Antibody Fv variants against a MarR family transcriptional regulator

This site on a MarR family transcriptional regulator poses a mixed chemical problem: an antibody has to cover nonpolar side chains on helices while finding partners for the backbone groups and charges of neighboring loops. All structures and effects on binding described here are computed estimates, presumably reasonable but not measured.

Target sequence: MKYASETINLMAAFPGREFKMIELVRNATGARELTVRERSAARQGVLRVVKTLEEMGQVCCRPSRPGVRNAVTYFWGKCDMQ

Starting Fv: VH: EVQLVQSGAEVKKPGASVKVSCKASGYTFTRYAMHWVRQAPGQGLEWIGGILPALGFTFYRRKFQGRVTMTADTSTSTVYMELSSLRSEDTAVYYCARRDRDHWEFDYWGQGTLVTVSS VL: DVQVTQSPSSLSASVGDRVTITCRSSESPLFIYGKDPLSWYLHKPGKAPQLLIYEASTRASGVPDRFSGSGSGTDFTLTISSLQPEDFATYYCQQHYGATVTFGQGTKVEIK

Structure prediction before any mutation:
């Protein structure tokens, strides 16, 4: 799966660190300048990796909250029981 | 019912390679990591590494990097572990084990595969 | 690398005895995961390992209640309240940290 190695190597090196999608995409693409089309494709590829990892129980997604500027974040680890 | 069925015993000479298979059934294969653990005679359990079948991503204990290769065939729900440059110290029973998604324990184990490395 | 050390390496006991096995890890992922990803397994010759305890203290399905796990952080204990003939085996603790798995060296429980 495209971007799997780049994304996993980053997240697993920092267990518990929350990443925003933009950080994961910059890591996966080497932080190079991207066209709008390239950026959209990279985001979809990284999202597929992260969602697969979540389905496998390896990554937890922390949802955004109303009235807070925090976006959805992802981390290498288990979701809390709460 | 979850089952992990491994390939049969192997006898190898030093310097050869061995490839052990683990066929999974009774669950959605791509939703669980698969790990490999071995036990040499008179020794404890030793973790070798694991694979994320959906992603084709592998992680190995440093001791085994360069000698071990793990692969998965999602069409047959089978994982493989290949160990190269075999030495007598690699004589062991090799187990595949499924990692639970919620708690990360090894909840189901294969029956084990004896690999004997002898001159 | 995380080190996991069990104590004792072996012990002799009689049926009905209370047995205590300890497990100490060099690092704790508790601050990272919010839980202790520590498991206990029973292993008999010729059989696959059997899960006993996960998340330090939760008994796996079908495991008799004479087995209990306790502890948090870096220090953990498996207790067998009244040893039965089928409990003579080697016991292992196991911890997940990041992408790696570490087993203790094992504790062999032998008949006295």
């Amino acid at each position: 799966m495209k971007y799997a190695s780049e994304t996993i190597n980053l997240m697993a090196a920092f267990p518990g660190r929350e990443f925003k999608m933009i950080e994961l995409v910059r890591n996966a693409t080497g932080a190079r300048e991207l066209t709008v089309r390239e950026r959209s494709a990279a985001r979809q590829g990284v999202l597929r990796v992260v969602k697969t990892l979540e389905e496998m129980g390896q990554v937890c997604c922390r949802p955004s909250r109303p009235g807070v500027r925090n976006a959805v974040t992802y981390f290498w680890g288990k979701c809390d029981m709460q | 019912e979850v089952q992990l069925v491994q390939s049969g015993a192997e006898v190898k000479k030093p310097g050869a390679s061995v490839k052990v298979s683990c066929k999974a059934s009774g669950y959605t294969f791509t939703r669980y990591a698969m790990h490999w653990v071995r036990q040499a005679p008179g020794q404890g359990l030793e973790w070798i590494g694991g694979i994320l079948p959906a992603l084709g991503f592998t992680f190995y204990r440093r001791k085994f990097q360069g000698r071990v290769t793990m692969t998965a065939d999602t069409s047959t729900s089978t994982v493989y572990m290949e160990l190269s440059s075999l030495r007598s110290e690699d004589t062991a029973v090799y187990y595949c084990a499924r990692r639970d998604r919620d708690h990360w324990e090894f909840d189901y184990w294969g029956q084990g595969t004896l690999v004997t490395v002898s001159s | 690398d995380v080190q996991v050390t069990q104590s004792p390496s072996s012990l002799s006991a009689s049926v009905g005895d209370r047995v205590t096995i300890t497990c100490r890890s060099s690092e704790s992922p508790l601050f990272i995961y919010g839980k202790d990803p520590l498991s206990w397994y029973l292993h008999k010759p010729g059989k696959a390992p059997q899960l006993l305890i996960y998340e330090a203290s939760t008994r796996a399905s079908g495991v008799p209640d004479r087995f209990s796990g306790s502890g948090s952080g870096t220090d953990f204990t498996l207790t067998i309240s009244s040893l039965q003939p089928e409990d003579f085996a080697t016991y292992y603790c196991q911890q997940h940290y990041g992408a790696t798995v570490t087993f203790g060296q094992g504790t062999k429980v032998e008949i006295k």

Numbering is sequential along each chain, and antibody residues are marked heavy or light. Each variant is compared with the baseline, the best design up to that point.

(1) Heavy R101T + light E55D changes a CDR-H3 arginine that hydrogen-bonds to the backbone of target E55 and lies against M56, and a CDR-L2 glutamate with no stable contact. If these mutations were made, binding would probably be severely compromised. No reliable complex is predicted, and both are dropped. Threonine may be too short to reach the backbone, although its effect is not isolated.

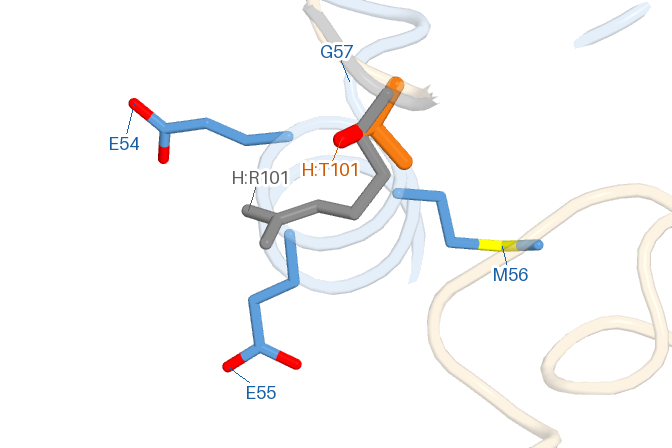
Heavy R101T near target E55 and M56, with the old side chain gray, the new one orange and target residues blue. Only one of the repeated predictions is pictured each time, with dashes for its possible hydrogen bonds; the text follows the consensus of the predictions, so the two can differ.

(2) Heavy L55G removes a CDR-H2 side chain that rests on target M1, T52 and L53. The main point about this mutation is that it greatly weakens the predicted interaction. The Fv has no well-defined placement, and the baseline stands. Glycine probably leaves a nonpolar patch uncovered and may also loosen the loop.

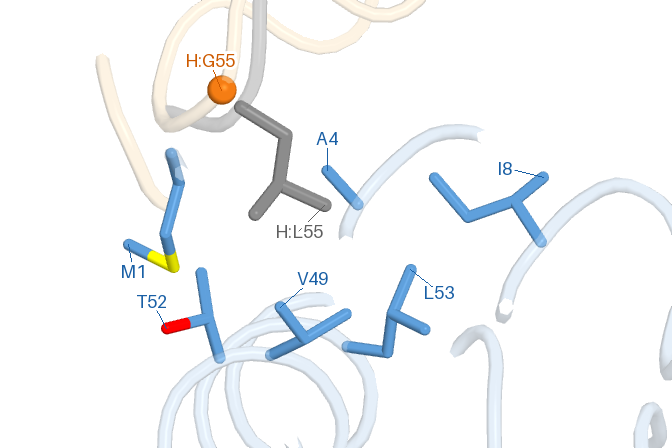
Heavy L55G near target M1, T52 and L53.

(3) Heavy R31F + heavy L52D replaces a CDR-H1 arginine that grazes target E55 and M56, and a CDR-H2 leucine that sits against M56. Predicted consequence: greatly weakened binding. The binding mode is uncertain, and the pair is discarded. Burying a carboxylate against methionine is a plausible cost, but the phenylalanine may contribute.

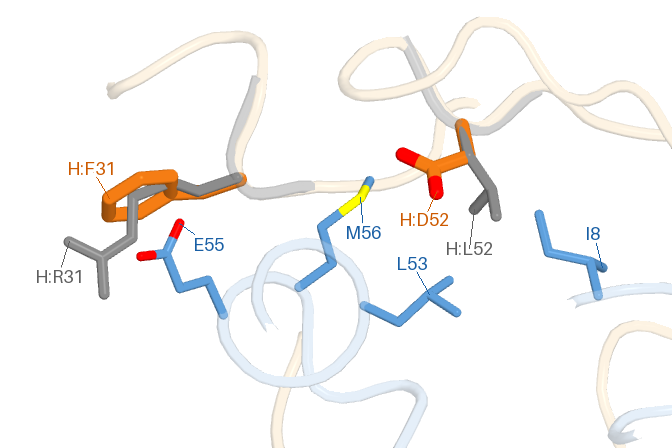
Heavy R31F + heavy L52D near target L53, E55 and M56.

(4) Heavy R31N + heavy W104P alters the same peripheral arginine and a CDR-H3 tryptophan that hydrogen-bonds to the backbone of target G57 and covers G77 and K78. With these mutations, binding would probably be much poorer. No dependable structure emerges, and neither is kept. Proline lacks the indole's hydrogen-bond donor and restricts the backbone, which could disrupt the loop.

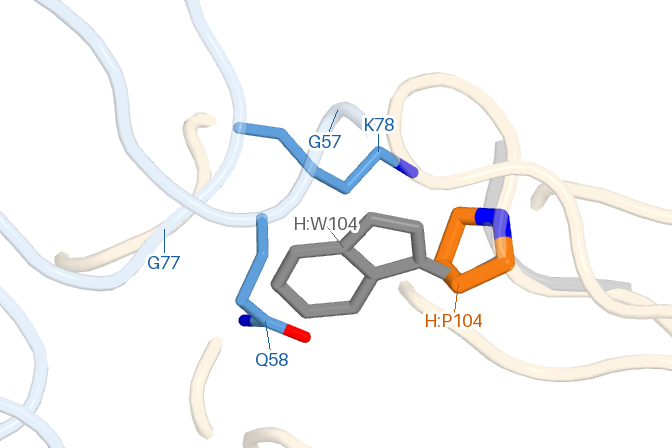
Heavy W104P near target G57, G77 and K78.

(5) Heavy R101H + light G98Y changes the arginine that reaches target E55 and M56, and a CDR-L3 glycine whose backbone hydrogen-bonds to target W76. The pair is predicted to weaken the interaction sharply. The complex cannot be modelled with confidence, and the baseline remains. Histidine may lack the necessary reach, or tyrosine may crowd the site.

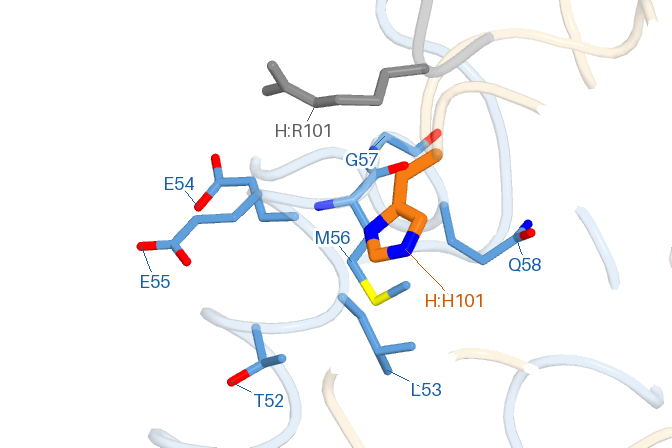
Heavy R101H near target E55, M56 and G57.

(6) Heavy R99T + light G98I replaces a CDR-H3 arginine hydrogen-bonded to target Q58 and, again, the glycine beside target W76. Expected consequence: much weaker binding. No new contacts can be assigned, and both mutations are rejected. Either the loss of the arginine's bond or strain from a branched residue at the glycine position could be responsible.

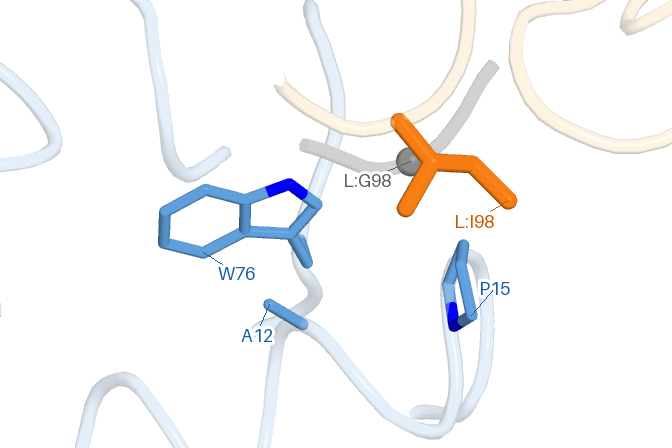
Light G98I near target A12, P15 and W76.

(7) Heavy R31Y + heavy D102Q changes two marginal contacts, the first with target E55 and M56 and the second, in CDR-H3, with target K78. If both were made, binding would probably suffer badly. The Fv finds no convincing position, and the baseline is unchanged. The original contacts are too slight to explain so large a loss.

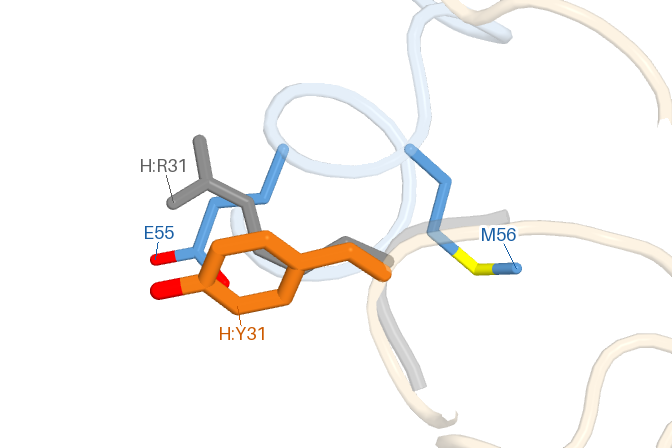
Heavy R31Y near target E55 and M56.

(8) Heavy P53T + heavy R101F replaces a CDR-H2 proline that brushes target M56 and the arginine bonded to the backbone of target E55. Together they greatly weaken the modelled interaction. The bound arrangement is unresolved, and neither is retained. Phenylalanine's side chain cannot donate a hydrogen bond, and losing proline may reshape CDR-H2.

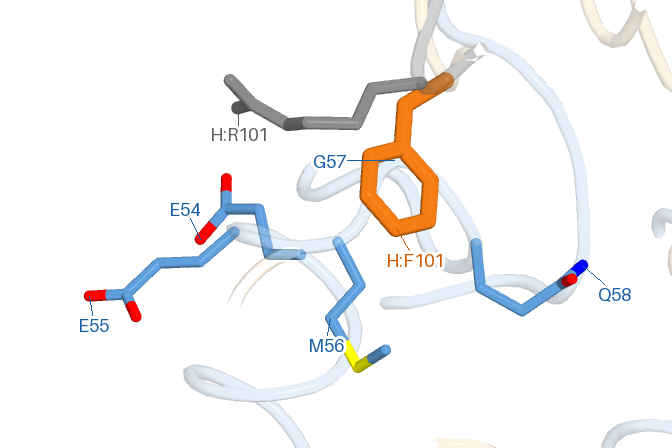
Heavy R101F near target E55, M56 and Q58.

(9) Light F31Y + light Y33S changes a CDR-L1 phenylalanine with no persistent contact and a nearby tyrosine that leans on target G77. Predicted consequence: strengthened binding, making this variant the baseline. Light Y31 now meets target P15, G16 and G77, and light S33 hydrogen-bonds to target D80, while light I32 leaves target P15. The small serine may let the loop settle with a different ring against the target, but neither mutation can be credited alone.

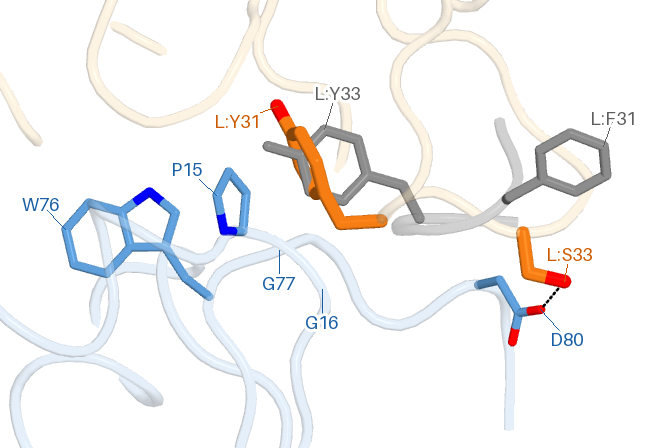
Light F31Y + light Y33S near target P15, G16, G77 and D80.

(10) Heavy W104H + light Y31L replaces the tryptophan contacting target G57, Q58, G77 and K78, and the tyrosine over target P15, G16 and G77. If these mutations were made, binding would probably be heavily compromised. No trustworthy complex results, and both are dropped. The smaller side chains may cover these glycine-containing loops less well than broad rings do.

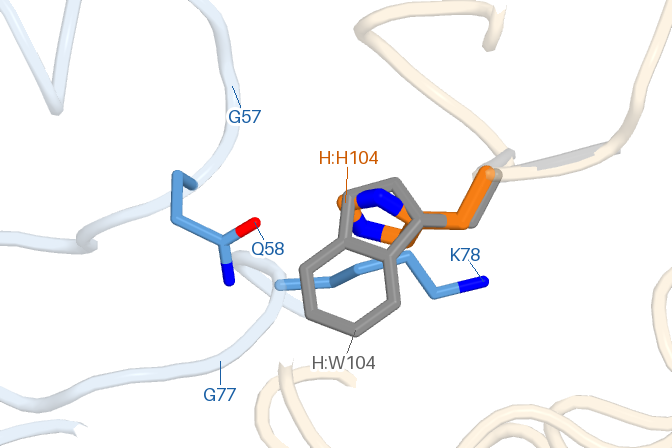
Heavy W104H near target G57, Q58, G77 and K78.

(11) Heavy W104Y + light Y31N changes the same two residues, which share a contact with target G77. The pair greatly weakens the computed interaction and is not kept. Heavy Y104 hydrogen-bonds to the backbones of target G57 and K78 but no longer lies against Q58 or G77. Light N31 makes no lasting contact, though light I32 gains one with target G16. Hydrogen bonds apparently do not make up for the lost packing.

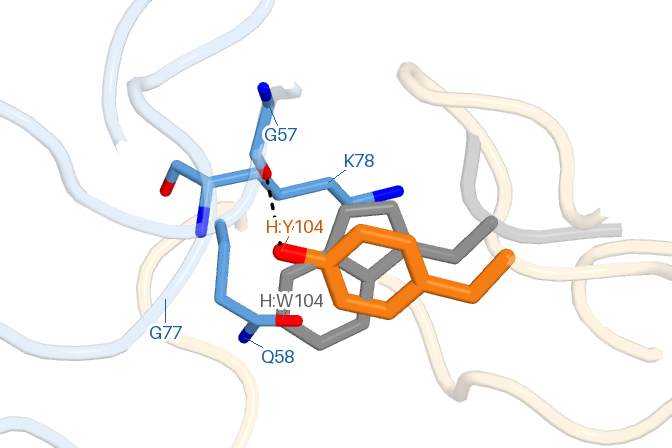
Heavy W104Y near target G57, Q58, G77 and K78.

(12) Heavy W104Y + light S33Y replaces the tryptophan bonded to target G57 and returns the serine at target D80 to tyrosine. Expected consequence: far weaker binding. The predicted placement is unreliable, and the baseline holds. Retaining light Y31 is evidently not enough here, although the loss could come from the missing indole, the bulkier residue at light position 33, or both.

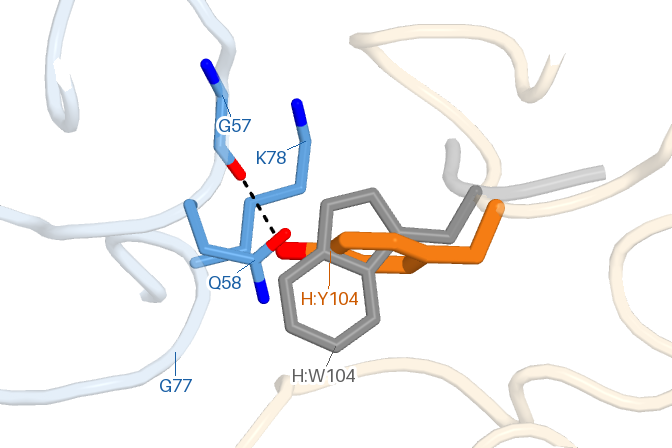
Heavy W104Y beside target G57, G77 and K78.

(13) Light A99L enlarges a CDR-L3 alanine that only skims target A12 and W76. If this mutation were made, binding would probably be improved, and it joins the baseline. The leucine nestles against target I8, A12 and W76. Elsewhere, heavy L55 gains a backbone-to-backbone hydrogen bond with target M1, and light Y97 meets target P15. Leucine likely fills a hydrophobic space that alanine leaves open, perhaps seating the whole Fv more closely.

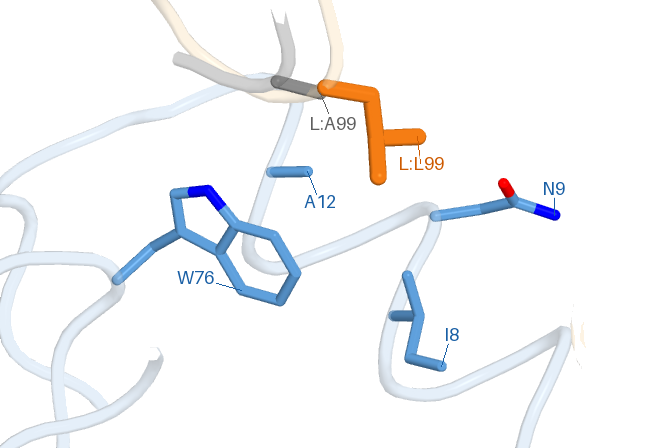
Light A99L near target I8, A12 and W76.

(14) Heavy L55I + light Y97H changes the leucine contacting target M1, A4, V49, T52 and L53, and the CDR-L3 tyrosine against target P15. The pair weakens the predicted interaction and is set aside. Heavy I55 still touches target M1, T52 and L53 and adds I8, but loses A4, V49 and the backbone hydrogen bond. Light H97 has no consistent contact. Isoleucine's branching may fit less well, and the lost ring contact may also matter.

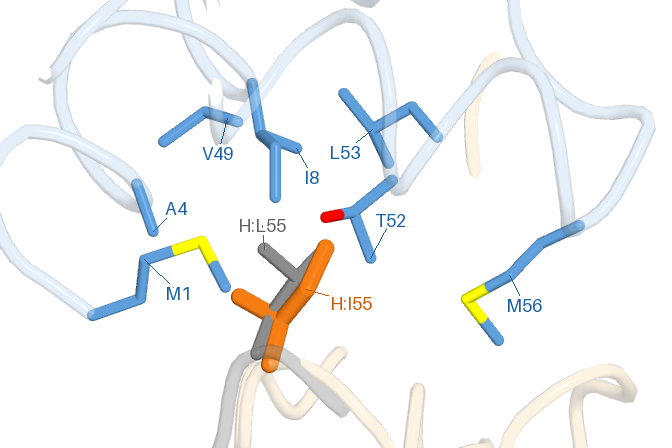
Heavy L55I near target M1, A4, I8, V49, T52 and L53.

(15) Heavy W104L + light Y31H replaces the tryptophan spanning target G57, Q58, G77 and K78, and the tyrosine on target P15 and G77. Predicted consequence: weakened binding, so the baseline stays. Heavy L104 only grazes target G57 and Q58, and light H31 holds no steady contact. Hydrophobicity alone seems not to replace the indole's breadth and hydrogen bond, though the two effects are not separated.

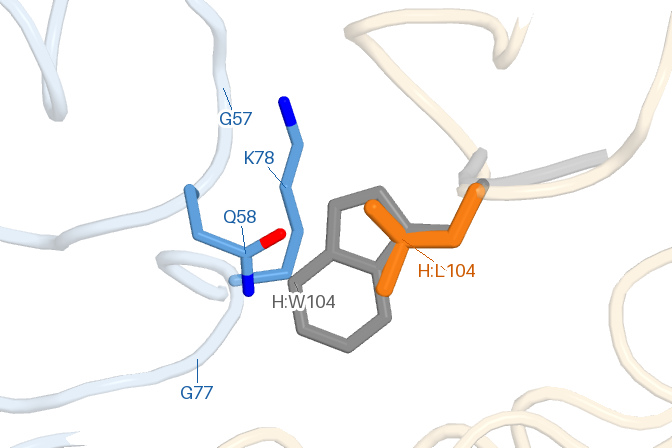
Heavy W104L near target G57, Q58, G77 and K78.

The best design overall is variant 13, which carries light F31Y + light Y33S + light A99L and is predicted to bind far better than the starting Fv. Its confidently modelled interface also includes a salt bridge from light E55 to target K78, and places light I32 against target G16, R62 and F75.

Final Fv: VH: EVQLVQSGAEVKKPGASVKVSCKASGYTFTRYAMHWVRQAPGQGLEWIGGILPALGFTFYRRKFQGRVTMTADTSTSTVYMELSSLRSEDTAVYYCARRDRDHWEFDYWGQGTLVTVSS VL: DVQVTQSPSSLSASVGDRVTITCRSSESPLYISGKDPLSWYLHKPGKAPQLLIYEASTRASGVPDRFSGSGSGTDFTLTISSLQPEDFATYYCQQHYGLTVTFGQGTKVEIK

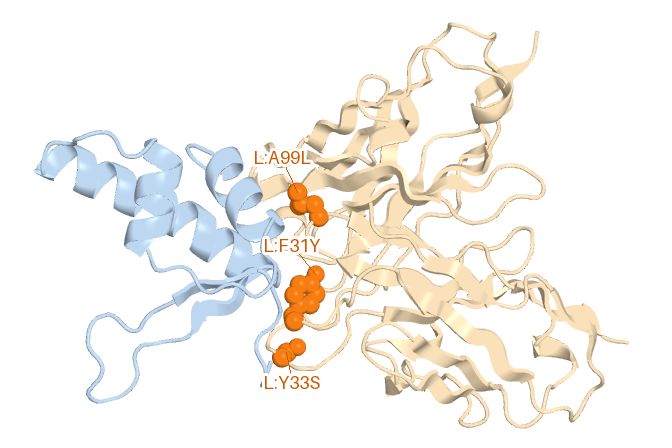
The final complex, with the target pale blue, the binder pale orange and the side chains that differ from the start as orange spheres.

The predictions favor nonpolar side chains against the target's helices. The clearest evidence, from single mutations, supports leucine at heavy 55, over target M1, T52 and L53, and at light 99, against target I8, A12 and W76. Heavy L52 on target M56 and heavy F57 on target S5 and I8 extend this surface.

Along the target's loops, the predictions favor broad aromatic rings at heavy W104, light Y31 and light Y97, and long hydrogen-bond donors at heavy R99 and R101 for target Q58 and the nearby E55 backbone. Small residues appear to suit light S33 and G98, whose backbones bond to target D80 and W76. These preferences rest on paired mutations and are less certain. The predictions argue against shrinking the rings, shortening the arginines, placing charge against target M56, enlarging light G98 or stripping the side chain from heavy L55, and they suggest caution even at lightly contacting positions such as heavy R31 and D102.